Student: The target is a potato inhibitor I-type serine protease inhibitor from Salvia divinorum: MQSSVDQLICRGKTSWPELLMKNGEEAAVVIESENPFVRAMVIKEGTPVSYIFSCNRVLVVVNECGNVISIPVVG

The starting minibinder is: NHHIYRVYILQEYKGRTKIIVLYTDTLEEAFNIVDRVVEMLRENGLKAKVEEKKEGERYIVYVKTKDMKFTFIIQ

Predicted complex (target, then binder):
Amino acid sequence: MQSSVDQLICRGKTSWPELLMKNGEEAAVVIESENPFVRAMVIKEGTPVSYIFSCNRVLVVVNECGNVISIPVVG
Amino acid sequence: NHHIYRVYILQEYKGRTKIIVLYTDTLEEAFNIVDRVVEMLRENGLKAKVEEKKEGERYIVYVKTKDMKFTFIIQ
Repeated sequence: MQSSVDQLICRGKTSWPELLMKNGEEAAVVIESENPFVRAMVIKEGTPVSYIFSCNRVLVVVNECGNVISIPVVG
Repeated sequence: NHHIYRVYILQEYKGRTKIIVLYTDTLEEAFNIVDRVVEMLRENGLKAKVEEKKEGERYIVYVKTKDMKFTFIIQ
């Protein structure tokens, strides 16, 4: 169940539009350096993921070249 | 107390659609997200065409490139 307000109660920075098209592994490092409360997980597009919202997770979705193709957000 | 803006982002890439929902405290922050996405696309060599509309109390921004399309709905 998506709770549209859950992101509002998470600590720290919650979105990284500036990391779009960057290398996914480098993006994950930046994300964790900028928000110590999250783990950034690099996954390929099309990977099945949990629908459960988490304040401690940022999914870094990459294409086959390893470049970020979706805005990384806490969730 | 602040007005909370909901930024609904519909991303189309390789025939797949992804929906991202973000919240901002100001309209300026919402449009900064749009600007950062456009900036990143252009920095990576993509020609981004941007079209803005206002429908009632909500703003819609279409960002179209060869490979990716974004629809931002801000309200």

All structures and binding effects here are predicted by computation, and none is measured.

The first round is I20L/M40A. The binder's I20, on strand 2, lies against target I71 and V73, and its M40, on helix 1, against target E18 and L20. What happens?

Tutor: Predicted affinity rises sharply, and this becomes the parent. Both new residues keep those partners, while the binder's E43 gains a salt bridge to target K22. A smaller side chain at 40 may let the helix settle closer, though either change could be responsible.

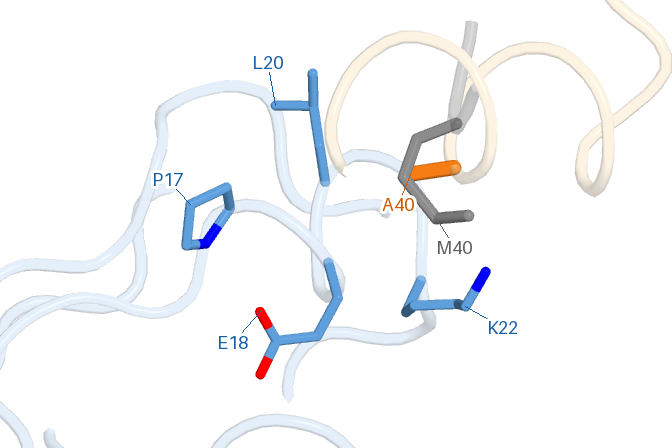
M40A near target E18, L20 and K22, with the old side chain gray, the new one orange and target residues blue. Each close-up shows one of several predicted models, with close polar atoms joined by dashes; the description keeps to bonds found in a majority of the models.

Student: What about R36F/A40Q? On the binder's helix, R36 touches target P17 and pairs with target E18, beside A40.

Tutor: It comes out behind in the prediction. F36 and Q40 still meet that patch, but the binder's salt bridges to target E18 and K22 disappear. Added bulk may unsettle the helix.

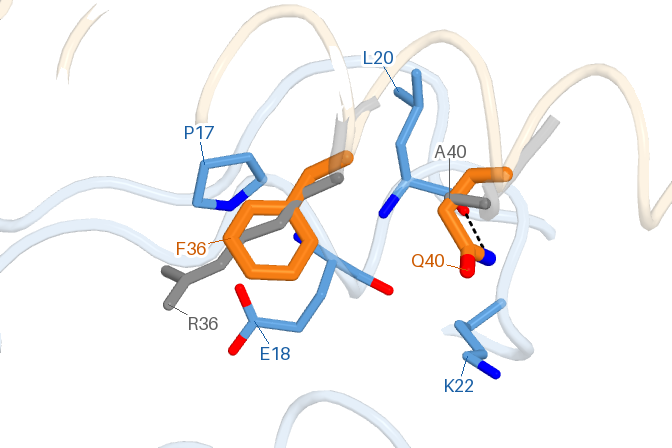
R36F/A40Q near target P17, E18 and L20.

Student: Next is I19A/V37A. The binder's I19, on strand 2, touches target M1, and its helical V37 touches target I71.

Tutor: Computed binding goes up, making this the parent. Both alanines only graze the target, but the binder's Q11 trades its hydrogen bond to target I69 for bonds to S70 and I71. Trimming perhaps allows a closer fit.

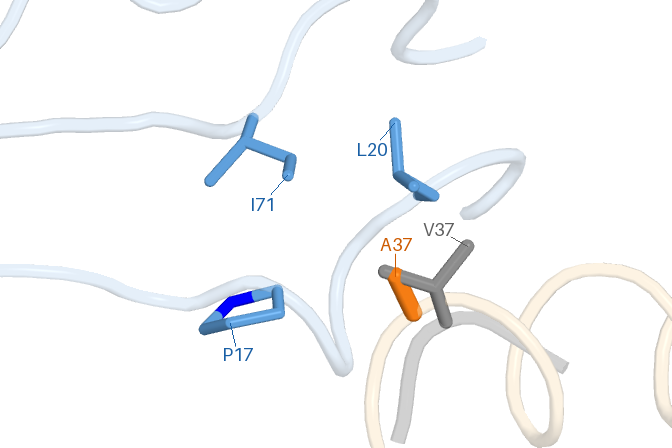
V37A near target P17, L20 and I71.

Student: And R16E/L46Q? The binder's R16, on strand 2, forms a salt bridge with target E45, and its loop residue L46 rests on target M21.

Tutor: Predicted affinity is about level, so the parent stays. E16 loses contact and Q46 scarcely reaches target M21. The binder's K14 now pairs with target E45, which may compensate.

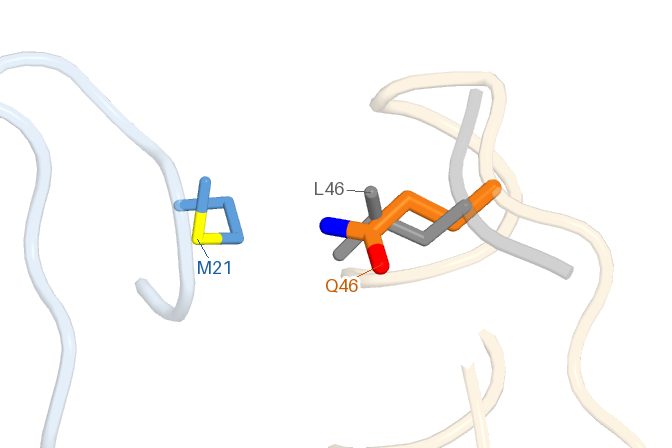
L46Q beside target M21.

Student: How about Y23R/A40E/E43R? The binder's Y23, on strand 2, sits among target S4, V5, Q7 and L8. Its A40 touches target E18 and L20, and its helical E43 brushes target K22.

Tutor: This is expected to reduce affinity greatly. E40 pairs with target K22, but R43 has no lasting contact and R23 only skims target L8. Losing the ring from that partly hydrophobic patch is a likely cost.

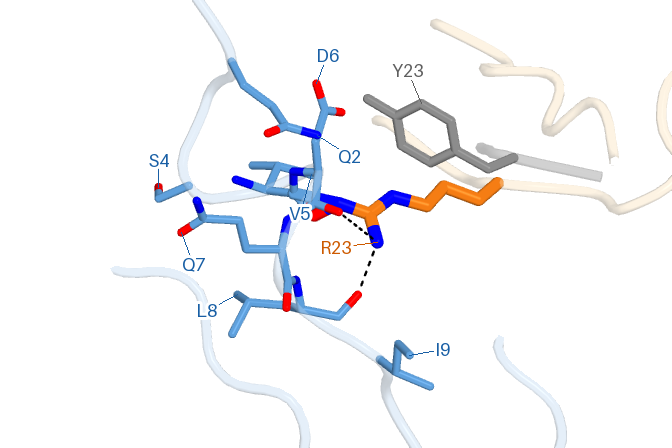
Y23R near target S4, V5, Q7 and L8.

Student: Then K18R/A40R/E43D? Besides those two helix positions, it alters the binder's K18, on strand 2, which grazes target V61 and S70.

Tutor: Computed binding goes down steeply. R18 hydrogen-bonds to target S70, and R40 to the backbone of target E18 and L20. D43 makes no lasting contact, and the binder's R36 loses its bond to target S15. The new bonds may not repay fitting arginine into alanine's space.

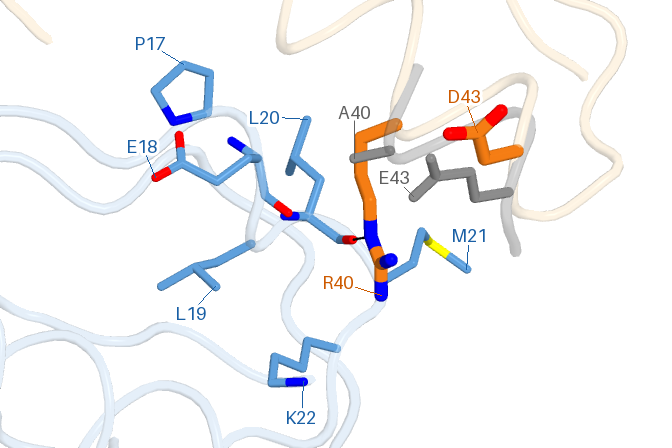
A40R/E43D near target E18, L20 and K22.

Student: What does R36E/A40K do? The binder's R36 contacts target S15, P17 and E18, close to the like charge of target K13. Its A40 also faces target E18.

Tutor: It comes out far behind in the prediction, with no reliable bound arrangement to inspect. Plausibly E36 repels target E18 while lysine crowds position 40.

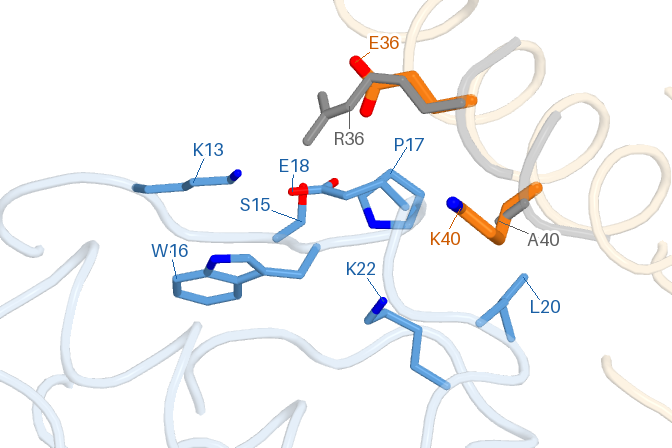
R36E/A40K near target K13, S15, P17 and E18.

Student: Now R16E/V21K/L22F, all on strand 2. The binder's R16 pairs with target E45, V21 touches target Q2, and L22 touches target S15 and V73.

Tutor: Predicted affinity is much lower. F22 keeps its partners, E16 and K21 make only glancing contacts, and the binder's Y23 loses its backbone bond to target S4 and its contact with V5. Since R16E was tolerated earlier, the changes beside Y23 are likelier causes.

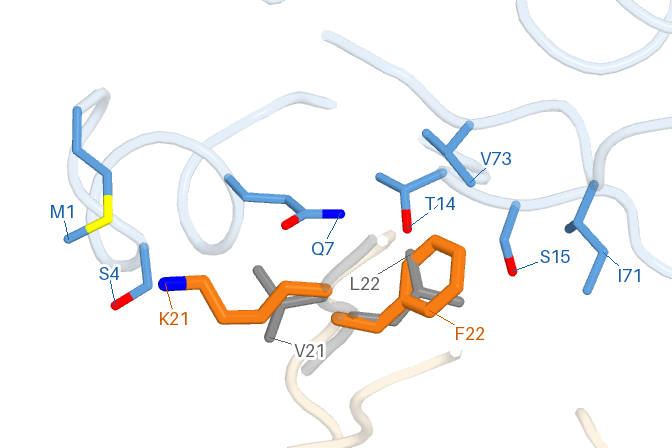
V21K/L22F near target S4, Q7, S15 and V73.

Student: And Y13I/L20E? The binder's Y13, on strand 1, spans target E45, N63 and I69, and its L20 touches target V73.

Tutor: Predicted affinity falls. I13 reaches only target I69, while E20 stays against target V73. Narrower coverage and a charge against a hydrophobic side chain could both hurt.

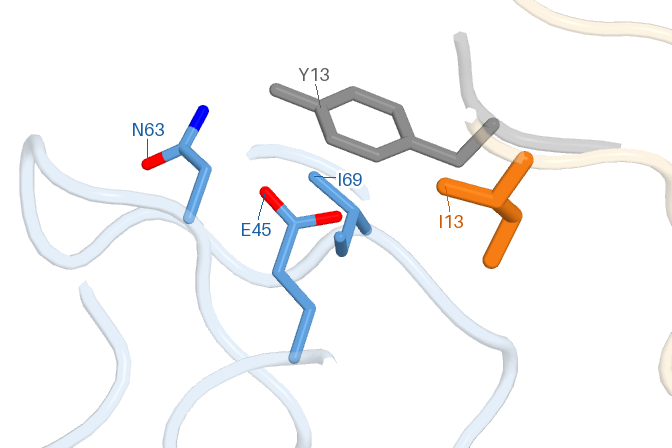
Y13I near target E45, N63 and I69.

Student: What of L22V/Y23F/R36K? The binder's L22 touches target S15 and V73, its Y23 hydrogen-bonds to target S4, and its R36 pairs with target E18.

Tutor: These are expected to enhance affinity, and all carry forward. V22 keeps its partners, F23 still covers target V5, Q7 and L8, and K36 retains only target P17. The binder's V21 gains a backbone hydrogen bond to target Q7. Better strand seating may outweigh the lost polar contacts, though no change is tested alone.

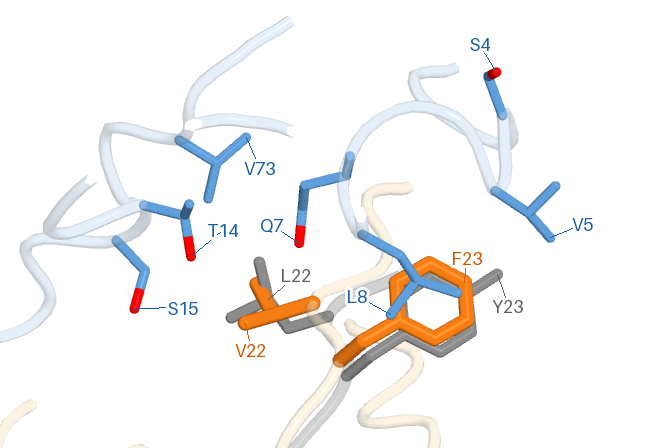
L22V/Y23F near target V5, Q7, L8, S15 and V73.

Student: Next comes Y13L/V22I/F23Y. The binder's V22 and F23 have the contacts just described, and its Y13 now also hydrogen-bonds to target N63.

Tutor: The variant comes out behind in the prediction. I22 and Y23 preserve the contacts, but L13 keeps only target I69, and the binder's I9 and Q11 lose target I71 and S70. A looser strand 1 may explain it.

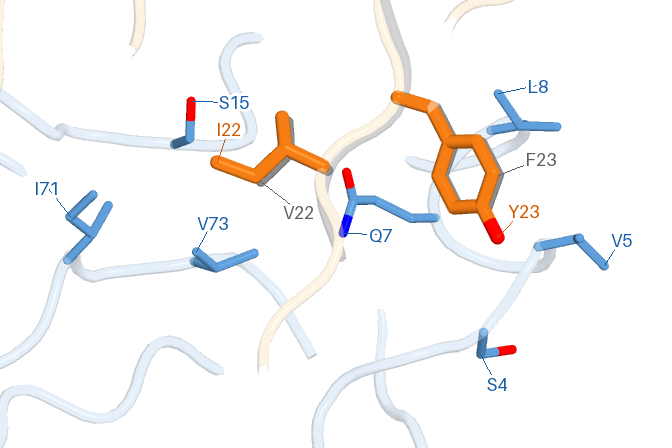
V22I/F23Y near target V5, L8, S15 and V73.

Student: And H2N/A19L? Neither the binder's loop residue H2 nor its A19 has a lasting target contact.

Tutor: Computed binding hardly moves, and the parent stays. Neither replacement engages the target. Tolerance of leucine at 19 hints that V37A mattered more than I19A earlier.

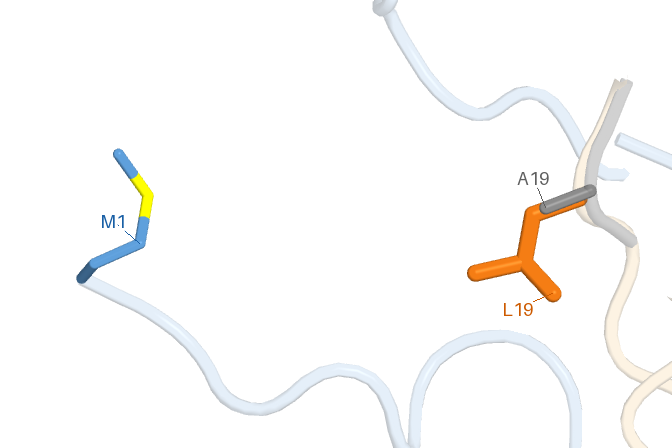
A19L near target M1.

Student: What about I4M/A37V? The binder's loop residue I4 brushes target L8, and its A37 lies just within reach of target P17, L20 and I71.

Tutor: Predicted affinity is lower. M4 meets target L8 and V37 meets target I71, but the binder's A40 and F72 lose target E18 and I71. Valine may prop the surfaces apart, although M4 could contribute.

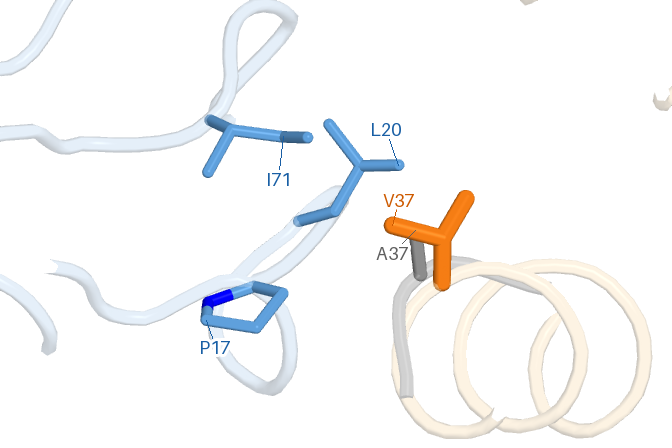
A37V near target P17, L20 and I71.

Student: Then A37E/A40V, replacing that same A37 and the binder's A40, which touches target E18?

Tutor: Computed binding goes down drastically, and no dependable complex emerges. Glutamate would face hydrophobic side chains and valine adds bulk, so either could disrupt the fit.

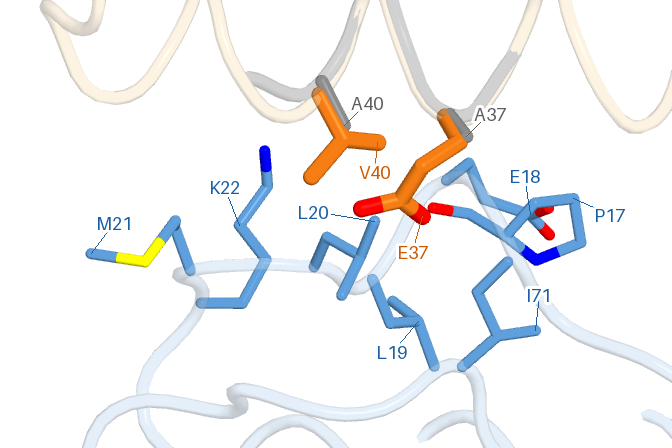
A37E/A40V laid onto the parent's pose, near target P17, E18, L20 and I71.

Student: How does Q11R/L41I fare? The binder's Q11, on strand 1, hydrogen-bonds to target S70, and its helical L41 rests on target L20.

Tutor: Predicted affinity falls a long way. I41 keeps its partner, but R11 leaves target S70 and takes target E45 from the binder's R16. Losing the S70 contact may matter, as may isoleucine's poorer fit in a helix.

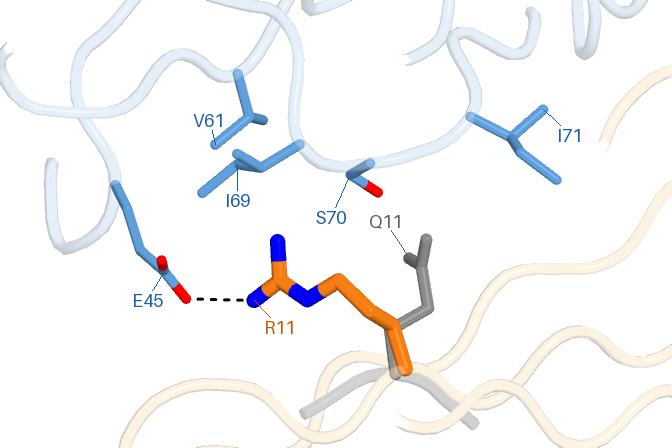
Q11R near target E45 and S70.

Student: And V22I/F23E? The binder's V22 touches target S15 and V73, and its F23 covers target V5, Q7 and L8.

Tutor: This is expected to reduce affinity. I22 keeps its contacts, but E23 has no stable ones, and the binder's V21 loses its bond to target Q7. Like arginine, glutamate seems a poor substitute for the ring.

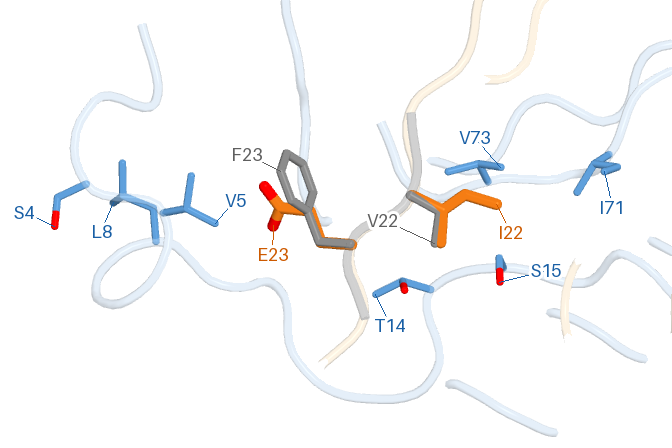
V22I/F23E near target V5, L8, S15 and V73.

Student: What about Y13E/V21H/L41Q? The binder's Y13 contacts target E45, N63 and I69, V21 bonds to target Q7, and L41 touches target L20.

Tutor: Predicted affinity is far lower, and the binder's placement is uncertain. Three partly or wholly hydrophobic side chains turn polar together, so the cause cannot be singled out.

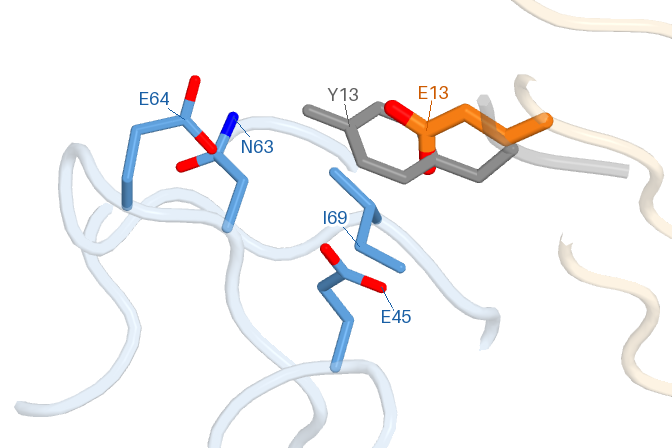
Y13E laid onto the parent's pose, near target E45, N63 and I69.

Student: Now Q11Y/Y13D/R16E. The binder's Q11 bonds to target S70, while its Y13 and R16 both contact target E45.

Tutor: Computed binding is essentially unchanged, so the parent stays. Y11 rests on target S70 and E16 loses contact. D13 touches target E45 despite their like charges and bonds to the backbone of target G46. The binder's K14 again pairs with target E45, perhaps offsetting the losses.

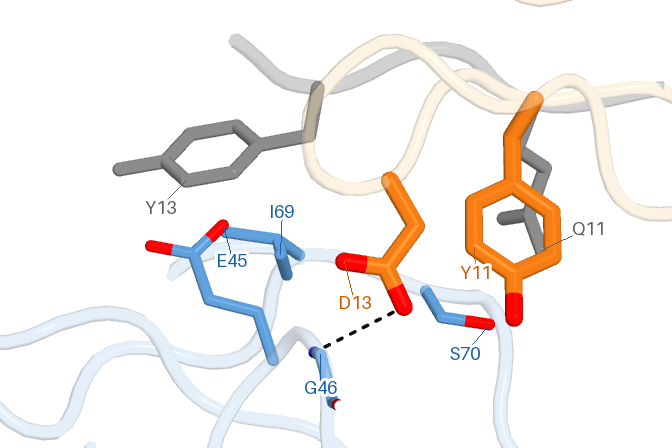
Q11Y/Y13D near target E45, G46 and S70, with the old binder laid onto the new pose.

Student: And Y8S/Y13W/M68L? The binder's Y8, on strand 1, has no lasting contact, Y13 spans target E45, N63 and I69, and M68, on strand 5, touches target I69.

Tutor: It comes out about even in the prediction and is not kept. S8 stays clear of the target, while W13 and L68 cover the same partners, probably because their chemistry is similar.

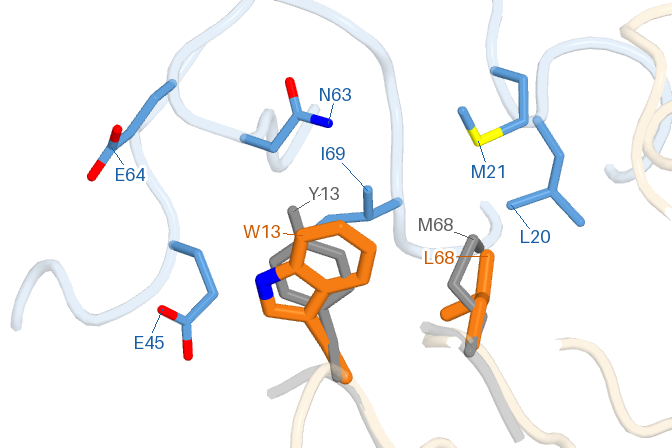
Y13W/M68L near target E45, N63 and I69.

Student: Which design is best overall?

Tutor: The one carrying I19A/I20L/L22V/Y23F/R36K/V37A/M40A, which comes out far ahead of the start in the prediction, with a confidently modelled interface: NHHIYRVYILQEYKGRTKALVVFTDTLEEAFNIVDKAVEALRENGLKAKVEEKKEGERYIVYVKTKDMKFTFIIQ

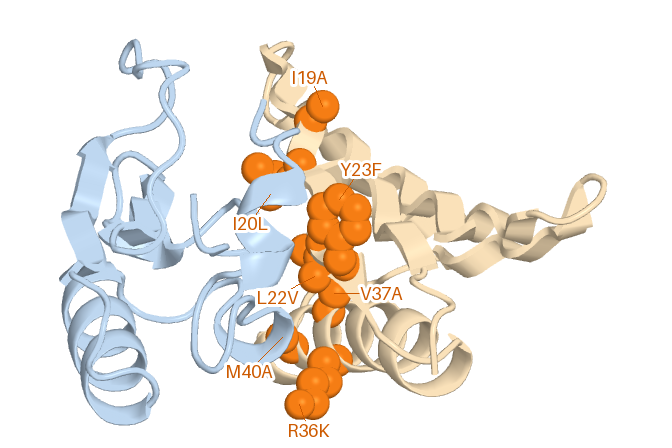
The final complex, target pale blue and binder pale orange, with side chains that differ from the start as orange spheres.

Student: What does this target want from a binder?

Tutor: The predictions favor hydrophobic coverage: an aromatic ring at binder position 23 for target V5 and L8, leucine at 20 and valine at 22 near target V73, and leucine at 41 for target L20. The backbones at binder positions 21 and 23 hydrogen-bond to target Q7. On the helix, they favor alanine at 37 and 40, and lysine or arginine at 36.

Binder position 11 fares best touching target S70. Position 13 accepts tyrosine or tryptophan, or aspartate with accompanying changes, all of which reach target E45. That glutamate can pair with a positive side chain at either 14 or 16.

The predictions disfavor charges at 20 or 23, isoleucine or leucine at 13, and enlarging 37 or 40, even when that adds contacts. Because changes always came in groups, each of these preferences remains an inference.